# Fitting an antibody to a GspE N-terminal domain

The surface this antibody covers is a cluster of short helices and their adjoining loops, mixing hydrophobic side chains with charged ones. It belongs to a bacterial type II secretion system protein GspE N-terminal domain-containing protein.

Target sequence: MAIEEYEKRFGAIAVEQGYISLEQLLEAMKVQVTEDIEQKKHRPIGQILFELGYMSDSQIEEVLDLVVPKNG

Starting Fv: VH: QVQLVQSGAEVKKPGASVKVSCKVSGYTFRRLIIHWVRQAPGKGLEWMGGFRVRRGDPIYAQKFQGRVTMTEDTSTDTAYMELSSLRSEDTAVYYCATADAFFLDFGRLEPWGRGTLVTVSS VL: QSALTQPPSASGSPGQSVTISCTGTSSNVLDDYGVSWYQQHPGKAPKLMIYEASNRPSGVPDRFSGSKSGNTASLTVSGLQAEDEADYYCSSFLDNPIGYVFGTGTKVTVL

Structure prediction before any mutation:
Amino acid sequence: MAIEEYEKRFGAIAVEQGYISLEQLLEAMKVQVTEDIEQKKHRPIGQILFELGYMSDSQIEEVLDLVVPKNG
Amino acid sequence: QVQLVQSGAEVKKPGASVKVSCKVSGYTFRRLIIHWVRQAPGKGLEWMGGFRVRRGDPIYAQKFQGRVTMTEDTSTDTAYMELSSLRSEDTAVYYCATADAFFLDFGRLEPWGRGTLVTVSS
Amino acid sequence: QSALTQPPSASGSPGQSVTISCTGTSSNVLDDYGVSWYQQHPGKAPKLMIYEASNRPSGVPDRFSGSKSGNTASLTVSGLQAEDEADYYCSSFLDNPIGYVFGTGTKVTVL
């Protein structure tokens, strides 16, 4: 799975869980795309949401538990 | 700064088990994936498995399935790898290495422990 | 999982460039996100030199560069120095099932 697919799942689940609004997700995505284009670098969406103050450590960890497939 | 301190060298007989430890400091232990990688003398690197600390749910390389167990102790921020039914071809240096699950950095392994030599001989 | 294929050795004189290939298999097809390169001096642990096929971690000199075309990744060491003499391994993150695989390793000799 490409990192883009993990990031899409991360964003969708974070909204579904009520940790962020769709508007907050779109703001973080705009930051990410702007950095990709202007600075030729890529920060993961979860990192941007954390640094913007929209998600806590524990909220990120809970969403990551749902994004990363279990091996069972 | 993340630091990994591994347990000392061990000598084992065939059929025994070995348990190698990897103590983590300088970062939030529960954010990490602990990878275990071994290297036989004169040979290349071989991935054994990965352990997401928060989940406590390891993924083992197929070759080691059934012989390897990866665990942790969150009170001491220490990861463990136990390999059973040892054979002479298990003689190797065993490394722990970390990836940062918190930021989806699954395949970027840094830092690495200094390695633990396990010698299996009769 | 089969190891990724690397040449067993490569060499160059000081100041020259060396390029090392890393070829995936049909079951371990490379993509940019999953490819990393590690340098290992004798008796030492591996050190991350390149991640995501072409990115350098902080502290790695810019004479180390990575690229990927199709199912083959490449590491180039330009301006060879004596300390570049080491073993080099590529690696790939796997996502179905989740796992990790190393290349066979390349010994670089500085002549």
């Amino acid at each position: 799975m490409a990192i883009e697919e993990y990031e899409k799942r991360f964003g969708a689940i974070a909204v579904e869980q009520g940790y962020i609004s769709l508007e907050q997700l779109l703001e973080a995505m705009k930051v990410q795309v702007t950095e990709d284009i202007e600075q030729k670098k890529h920060r993961p969406i979860g990192q941007i949401l954390f640094e913007l103050g929209y998600m806590s450590d524990s909220q990120i960890e809970e969403v990551l538990d749902l994004v990363v497939p279990k091996n069972g | 700064q993340v630091q990994l301190v591994q347990s000392g060298a061990e000598v084992k007989k065939p059929g025994a088990s070995v348990k190698v430890s990897c103590k983590v400091s300088g970062y939030t232990f529960r954010r990490l994936i602990i990878h275990w990688v071994r290297q036989a003398p004169g040979k290349g690197l071989e991935w054994m498995g990965g352990f997401r600390v928060r989940r406590g749910d390891p993924i083992y390389a197929q070759k080691f399935q059934g012989r390897v167990t990866m665990t942790e102790d969150t009170s001491t921020d220490t990861a463990y790898m136990e390999l059973s039914s040892l054979r002479s071809e298990d003689t190797a240096v065993y490394y722990c290495a970390t990836a940062d699950a918190f930021f989806l950095d699954f395949g970027r392994l840094e830092p690495w422990g200094r390695g633990t030599l396990v010698t299996v001989s009769s | 999982q089969s190891a990724l294929t690397q040449p067993p050795s490569a060499s160059g004189s000081p100041g020259q460039s060396v390029t090392i290939s890393c070829t995936g298999t049909s079951s371990n097809v490379l993509d940019d996100y999953g490819v990393s390169w590690y340098q290992q001096h004798p008796g030492k642990a591996p050190k991350l030199m390149i991640y995501e096929a072409s990115n350098r971690p902080s502290g790695v000199p810019d004479r180390f560069s990575g690229s990927k075309s199709g199912n083959t990744a490449s590491l180039t060491v330009s301006g060879l120095q004596a300390e570049d003499e080491a073993d080099y391994y590529c690696s790939s993150f796997l996502d179905n099932p989740i796992g990790y695989v190393f290349g066979t390793g390349t010994k670089v000799t500085v002549l």

Numbering runs sequentially along each chain. Antibody residues carry VH or VL, and all others are the target's. Every structure here is a prediction, and each outcome is judged from the computed interface rather than measured. Each trial modifies the best design so far, called the template. The starting Fv has no reliable position on the target.

## 1. What does VH F103N do in CDR-H3?

Predicted affinity falls with VH F103N. Neither version docks convincingly, so contacts cannot explain the drop, though losing a large hydrophobic ring may matter.

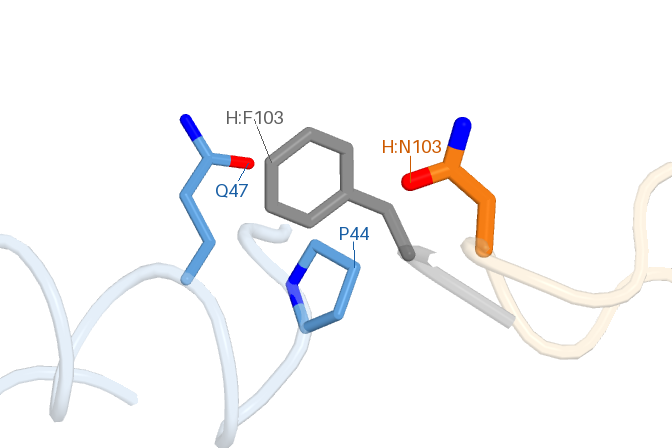
VH F103N near Pro44 and Gln47, with the old side chain gray, the new one orange and target residues blue. Only one of the repeated predictions is pictured each time, with dashes for its possible hydrogen bonds; the discussion ignores those that don't recur across predictions.

## 2. How does VL I98W fare in CDR-L3?

VL I98W is predicted to strengthen binding and becomes the template. The model now settles on a pose, in which VL Trp98 only grazes Tyr6. So light a touch suggests an indirect benefit, perhaps through loop shape.

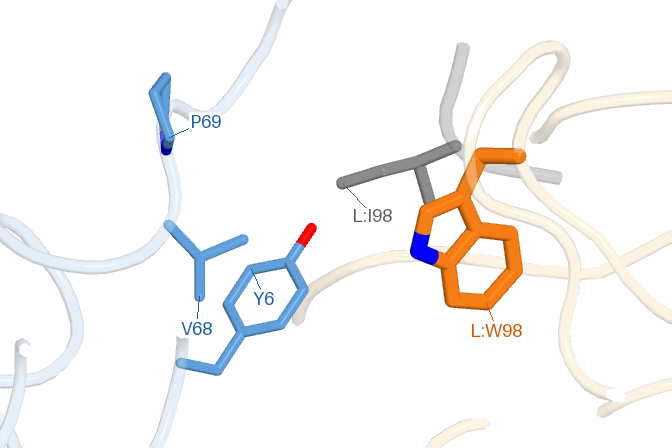
VL I98W with Tyr6, Val68 and Pro69.

## 3. What follows from VH D105P in CDR-H3?

Computed binding goes down sharply with VH D105P. VH Asp105 rests against Pro44, whereas the variant has no dependable pose. Proline restricts the backbone and removes its amide hydrogen, which may distort the loop.

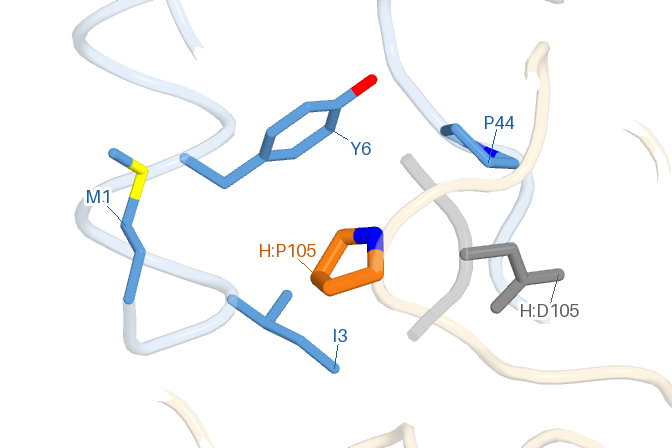
VH D105P with Met1, Ile3, Tyr6 and Pro44.

## 4. Does VH R52H matter in CDR-H2?

VH R52H leaves predicted affinity about level, so the template stays. VH Arg52 hydrogen-bonds to the backbone of Pro69 and Gly72, while histidine makes no lasting contact. VH Arg55 picks up Lys70 and VH Val53 leaves Val68. Those hydrogen bonds appear dispensable.

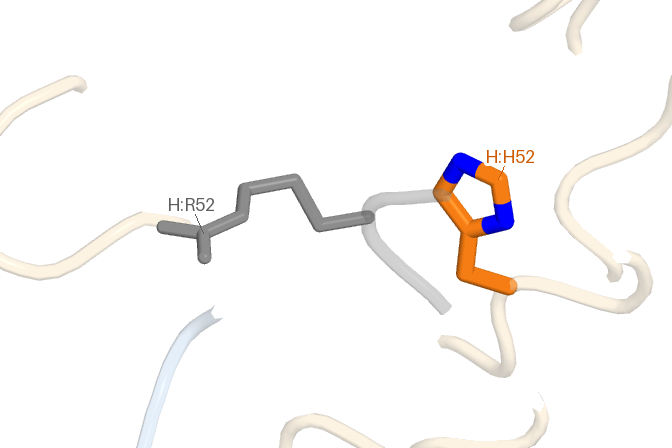
VH R52H, the old binder overlaid on the new pose, with no target residue near enough to draw.

## 5. What happens with VH R31F in CDR-H1?

VH R31F is predicted to weaken binding greatly. VH Arg31 forms a salt bridge with Asp57, and with phenylalanine the pose becomes uncertain. An uncharged ring is probably a poor partner for that carboxylate.

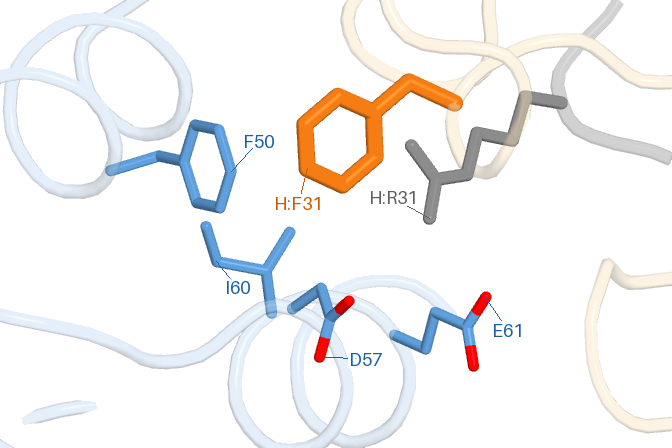
VH R31F with Phe50, Asp57, Ile60 and Glu61.

## 6. What is the effect of VL Y33F in CDR-L1?

Computed binding holds roughly steady with VL Y33F, which is not kept. Either ring lies against Glu4, so the hydroxyl seems unimportant. Elsewhere, VL Phe93 meets Tyr6 and VH Arg54 loses its salt bridge to Asp65.

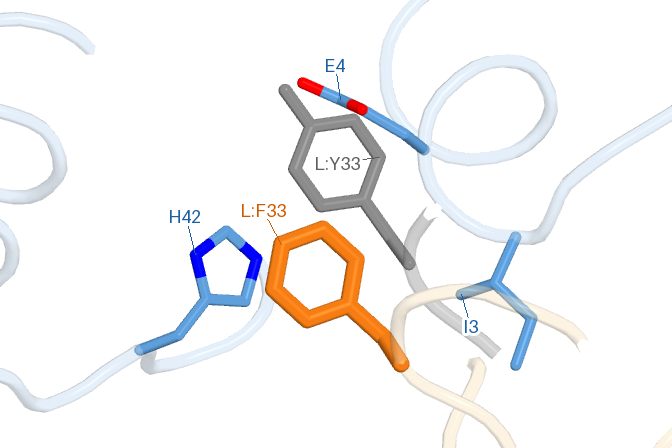
VL Y33F with Ile3, Glu4 and His42.

## 7. How does CDR-H3 respond to VH L104T?

With VH L104T, predicted affinity falls. VH Leu104 nestles among Tyr6, Phe10 and Leu64, but the variant cannot be placed reliably. Threonine is shorter and more polar, and likely fills this hydrophobic patch poorly.

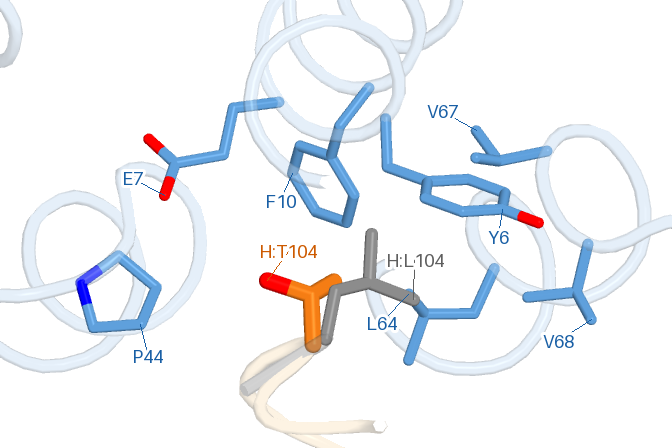
VH L104T with nearby residues including Tyr6, Phe10 and Leu64.

## 8. What does VH R52W bring to CDR-H2?

Computed binding goes up, and VH R52W joins the template. Arginine's bonds to Pro69 and Gly72 give way to tryptophan packing on Val68. VH Phe106 also reaches Val68 as VH Val53 withdraws, and VL Phe93 meets Tyr6. The broad indole plausibly supplies hydrophobic contact that the smaller histidine cannot.

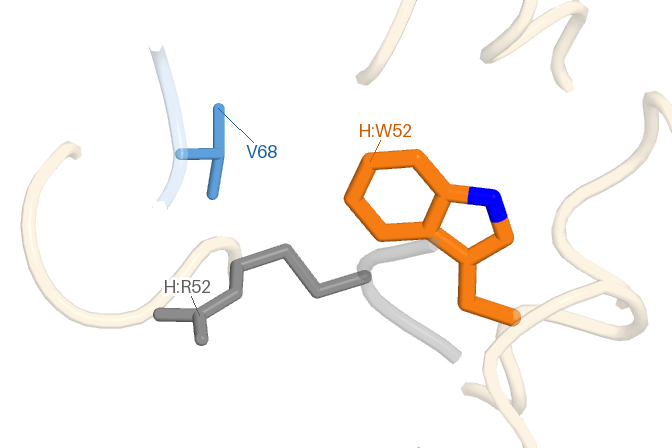
VH R52W with Val68, the old binder overlaid on the new pose.

## 9. Where does VL E52T in CDR-L2 lead?

Predicted affinity rises with VL E52T, which is carried forward. VL Glu52 leans on His42, and threonine only brushes it, but neighboring VL Tyr51 gains a hydrogen bond to the His42 backbone. The shorter, neutral side chain may make room for that approach.

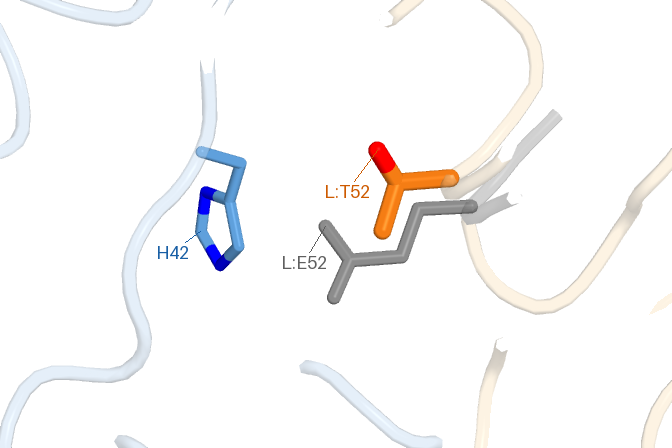
VL E52T beside His42.

## 10. Does VL N96G make a difference in CDR-L3?

VL N96G hardly shifts computed binding and is set aside. VL Asn96 has no persistent target contact, and glycine merely skims Tyr6, while VH Phe106 slips off Ile3. This side chain seems to contribute little.

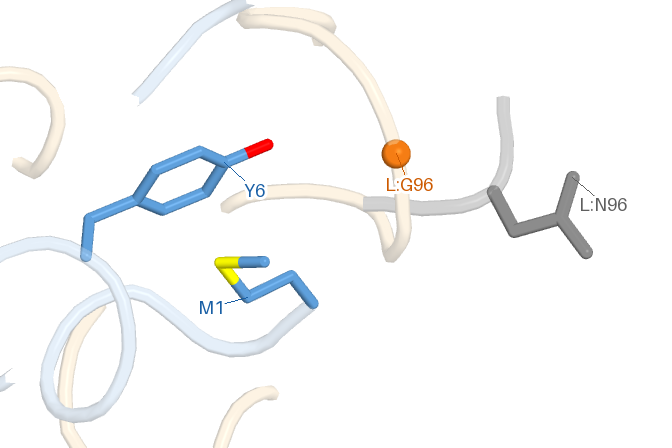
VL N96G with Met1 and Tyr6.

## 11. What do VH F102R and VL V35L do together?

The pair is predicted to weaken binding. In CDR-H3, VH Phe102 spans Phe50, Asp57, Ile60 and Glu61. Arginine keeps Phe50 and forms a salt bridge with Asp57, but gives up the others. The VL Tyr51 hydrogen bond also disappears. VL position 35, in CDR-L1, stays clear of the target either way. Lost hydrophobic packing is a plausible cause, though the substitutions are not tested separately.

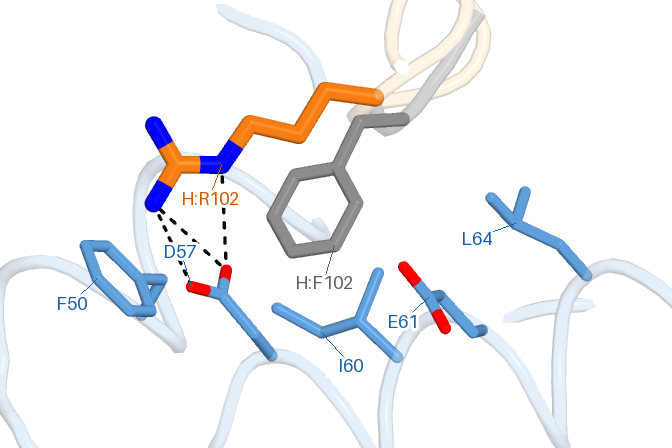
VH F102R with Phe50, Asp57, Ile60, Glu61 and Leu64.

## 12. How do VH P58A and VH F102L combine?

Predicted affinity is essentially unchanged, and neither substitution is kept. VH Leu102 retains only Asp57 and Ile60. In CDR-H2, VH Ala58 makes a backbone hydrogen bond to Asn71, where proline had no stable contact. VH Arg54 pairs with Glu61, while the VH Arg31 salt bridge and VL Tyr51 bond vanish. Gains and losses may cancel.

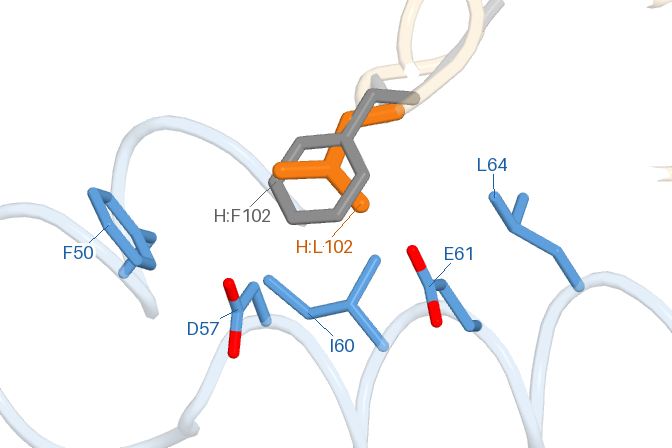
VH F102L with Phe50, Asp57, Ile60, Glu61 and Leu64.

## 13. What comes of VH R31I with VL D95L?

Computed binding goes down steeply. In the template, VH Arg31 pairs with Asp57, and VL Asp95 in CDR-L3 hydrogen-bonds to Tyr6 and the Met1 backbone. The variant has no trustworthy pose. Trial 5 makes the lost positive charge a suspect, but the leucine may share responsibility.

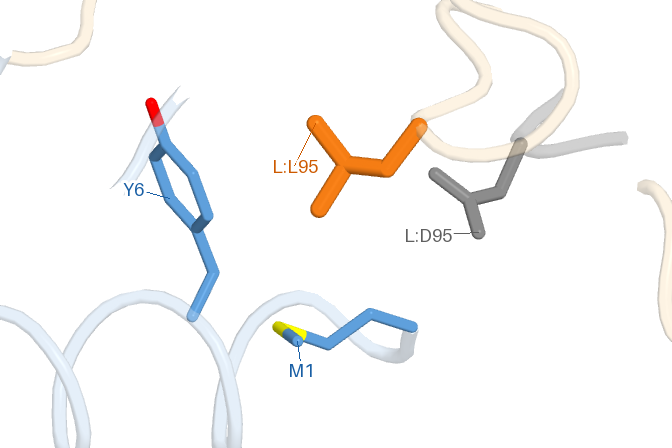
VL D95L with Met1 and Tyr6.

## 14. What does VH A101L change in CDR-H3?

VH A101L brings a large fall in predicted affinity. Both alanine and leucine scarcely reach Leu64. Although VH Arg54 gains a salt bridge to Glu61, VH Asp105 leaves Pro44, VL Tyr51 loses His42 and VL Asn55 loses Lys41. The added bulk may push the antibody off that target loop.

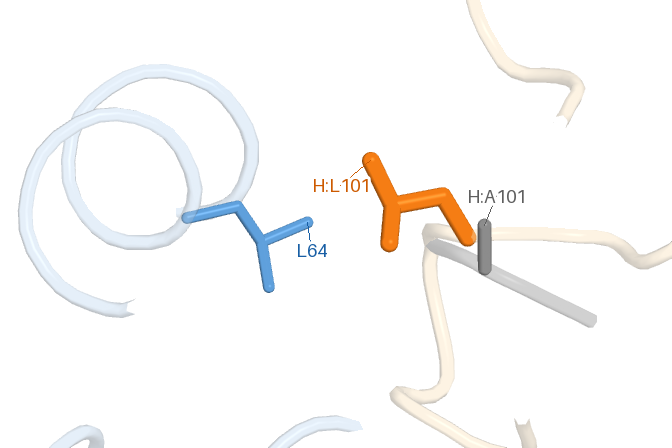
VH A101L beside Leu64.

## 15. How does VH L104W play out in CDR-H3?

VH L104W is predicted to weaken binding substantially. Tryptophan keeps leucine's contacts with Tyr6, Phe10 and Leu64 and adds Glu7 and Pro44. However, VH Phe103 and VH Asp105 both lose Pro44, and the VL contacts rearrange. The ring probably crowds out its neighbors, so touching more of the target is no guarantee of a better fit.

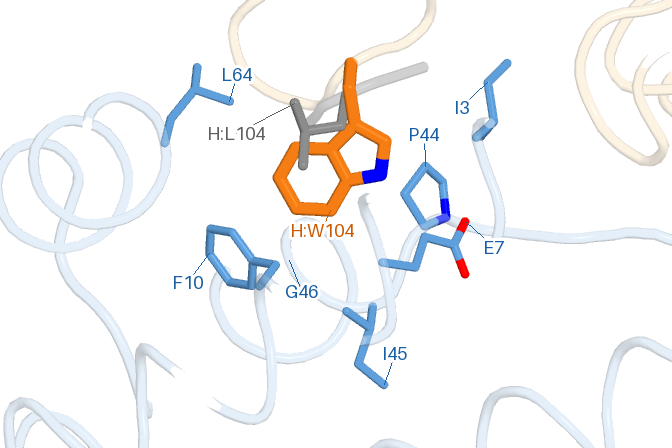
VH L104W with nearby residues including Glu7, Phe10, Pro44 and Leu64.

## 16. What is the result of VH D105N in CDR-H3?

Computed binding stays about the same with VH D105N, and so does the template. Asparagine sits against Pro44 as aspartate does, while other contacts shuffle. Set beside the proline result, this suggests that shape or backbone freedom matters more here than charge.

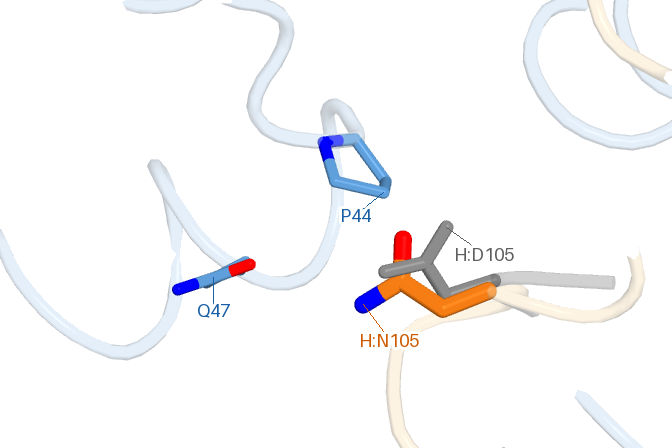
VH D105N with Pro44 and Gln47.

## 17. What happens when VH R31K meets VL D95G?

Predicted affinity rises, and both substitutions are kept. VH Lys31 preserves the salt bridge to Asp57. VL Gly95 gives up aspartate's hydrogen bonds to Met1 and Tyr6 and only grazes Met1. The contacts do not explain the gain, and neither substitution can be credited alone.

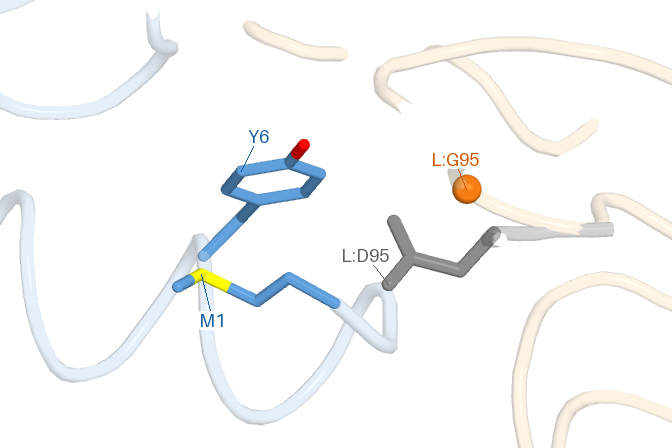
VL D95G with Met1 and Tyr6.

## What does this target want from a binder?

The best design combines VH R31K and R52W with VL E52T, D95G and I98W. Its modelled interface is confident, and its predicted binding is far stronger than the starting Fv's.

Final Fv: VH: QVQLVQSGAEVKKPGASVKVSCKVSGYTFRKLIIHWVRQAPGKGLEWMGGFWVRRGDPIYAQKFQGRVTMTEDTSTDTAYMELSSLRSEDTAVYYCATADAFFLDFGRLEPWGRGTLVTVSS VL: QSALTQPPSASGSPGQSVTISCTGTSSNVLDDYGVSWYQQHPGKAPKLMIYTASNRPSGVPDRFSGSKSGNTASLTVSGLQAEDEADYYCSSFLGNPWGYVFGTGTKVTVL

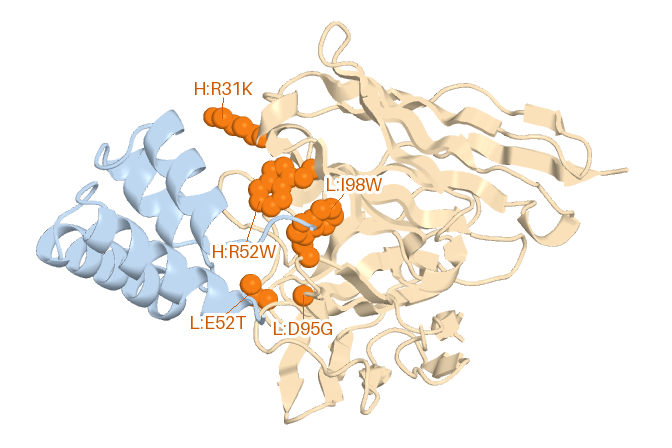
The final complex, with the target pale blue, the binder pale orange and side chains that differ from the start as orange spheres.

The predictions favor a hydrophobic CDR-H3 at the center. VH Phe102 covers Phe50 and Ile60, VH Phe103 lies along Pro44, Gly46, Gln47 and Phe50, and VH Leu104 fits against Phe10 and Leu64. VH Phe106 and VH Trp52 add aromatic packing on Val68.

Beside this core, the acidic helix is matched by positive side chains: VH Lys31 with Asp57, VH Arg30 with Glu61, and VH Arg54 and VH Arg55 with Asp65. Of these positions, only VH 31 is varied. On the light chain, the models favor a small, neutral residue at VL 52 near His42 and tryptophan at VL 98, while VL Tyr33 and VL Phe93 cover the first helix.

The predictions argue against hydrophobic replacements at VH 31, extra bulk at VH 101, proline at VH 105 and asparagine at VH 103. At VH 104 they prefer a medium-sized hydrophobic side chain to either a small polar one or a large ring.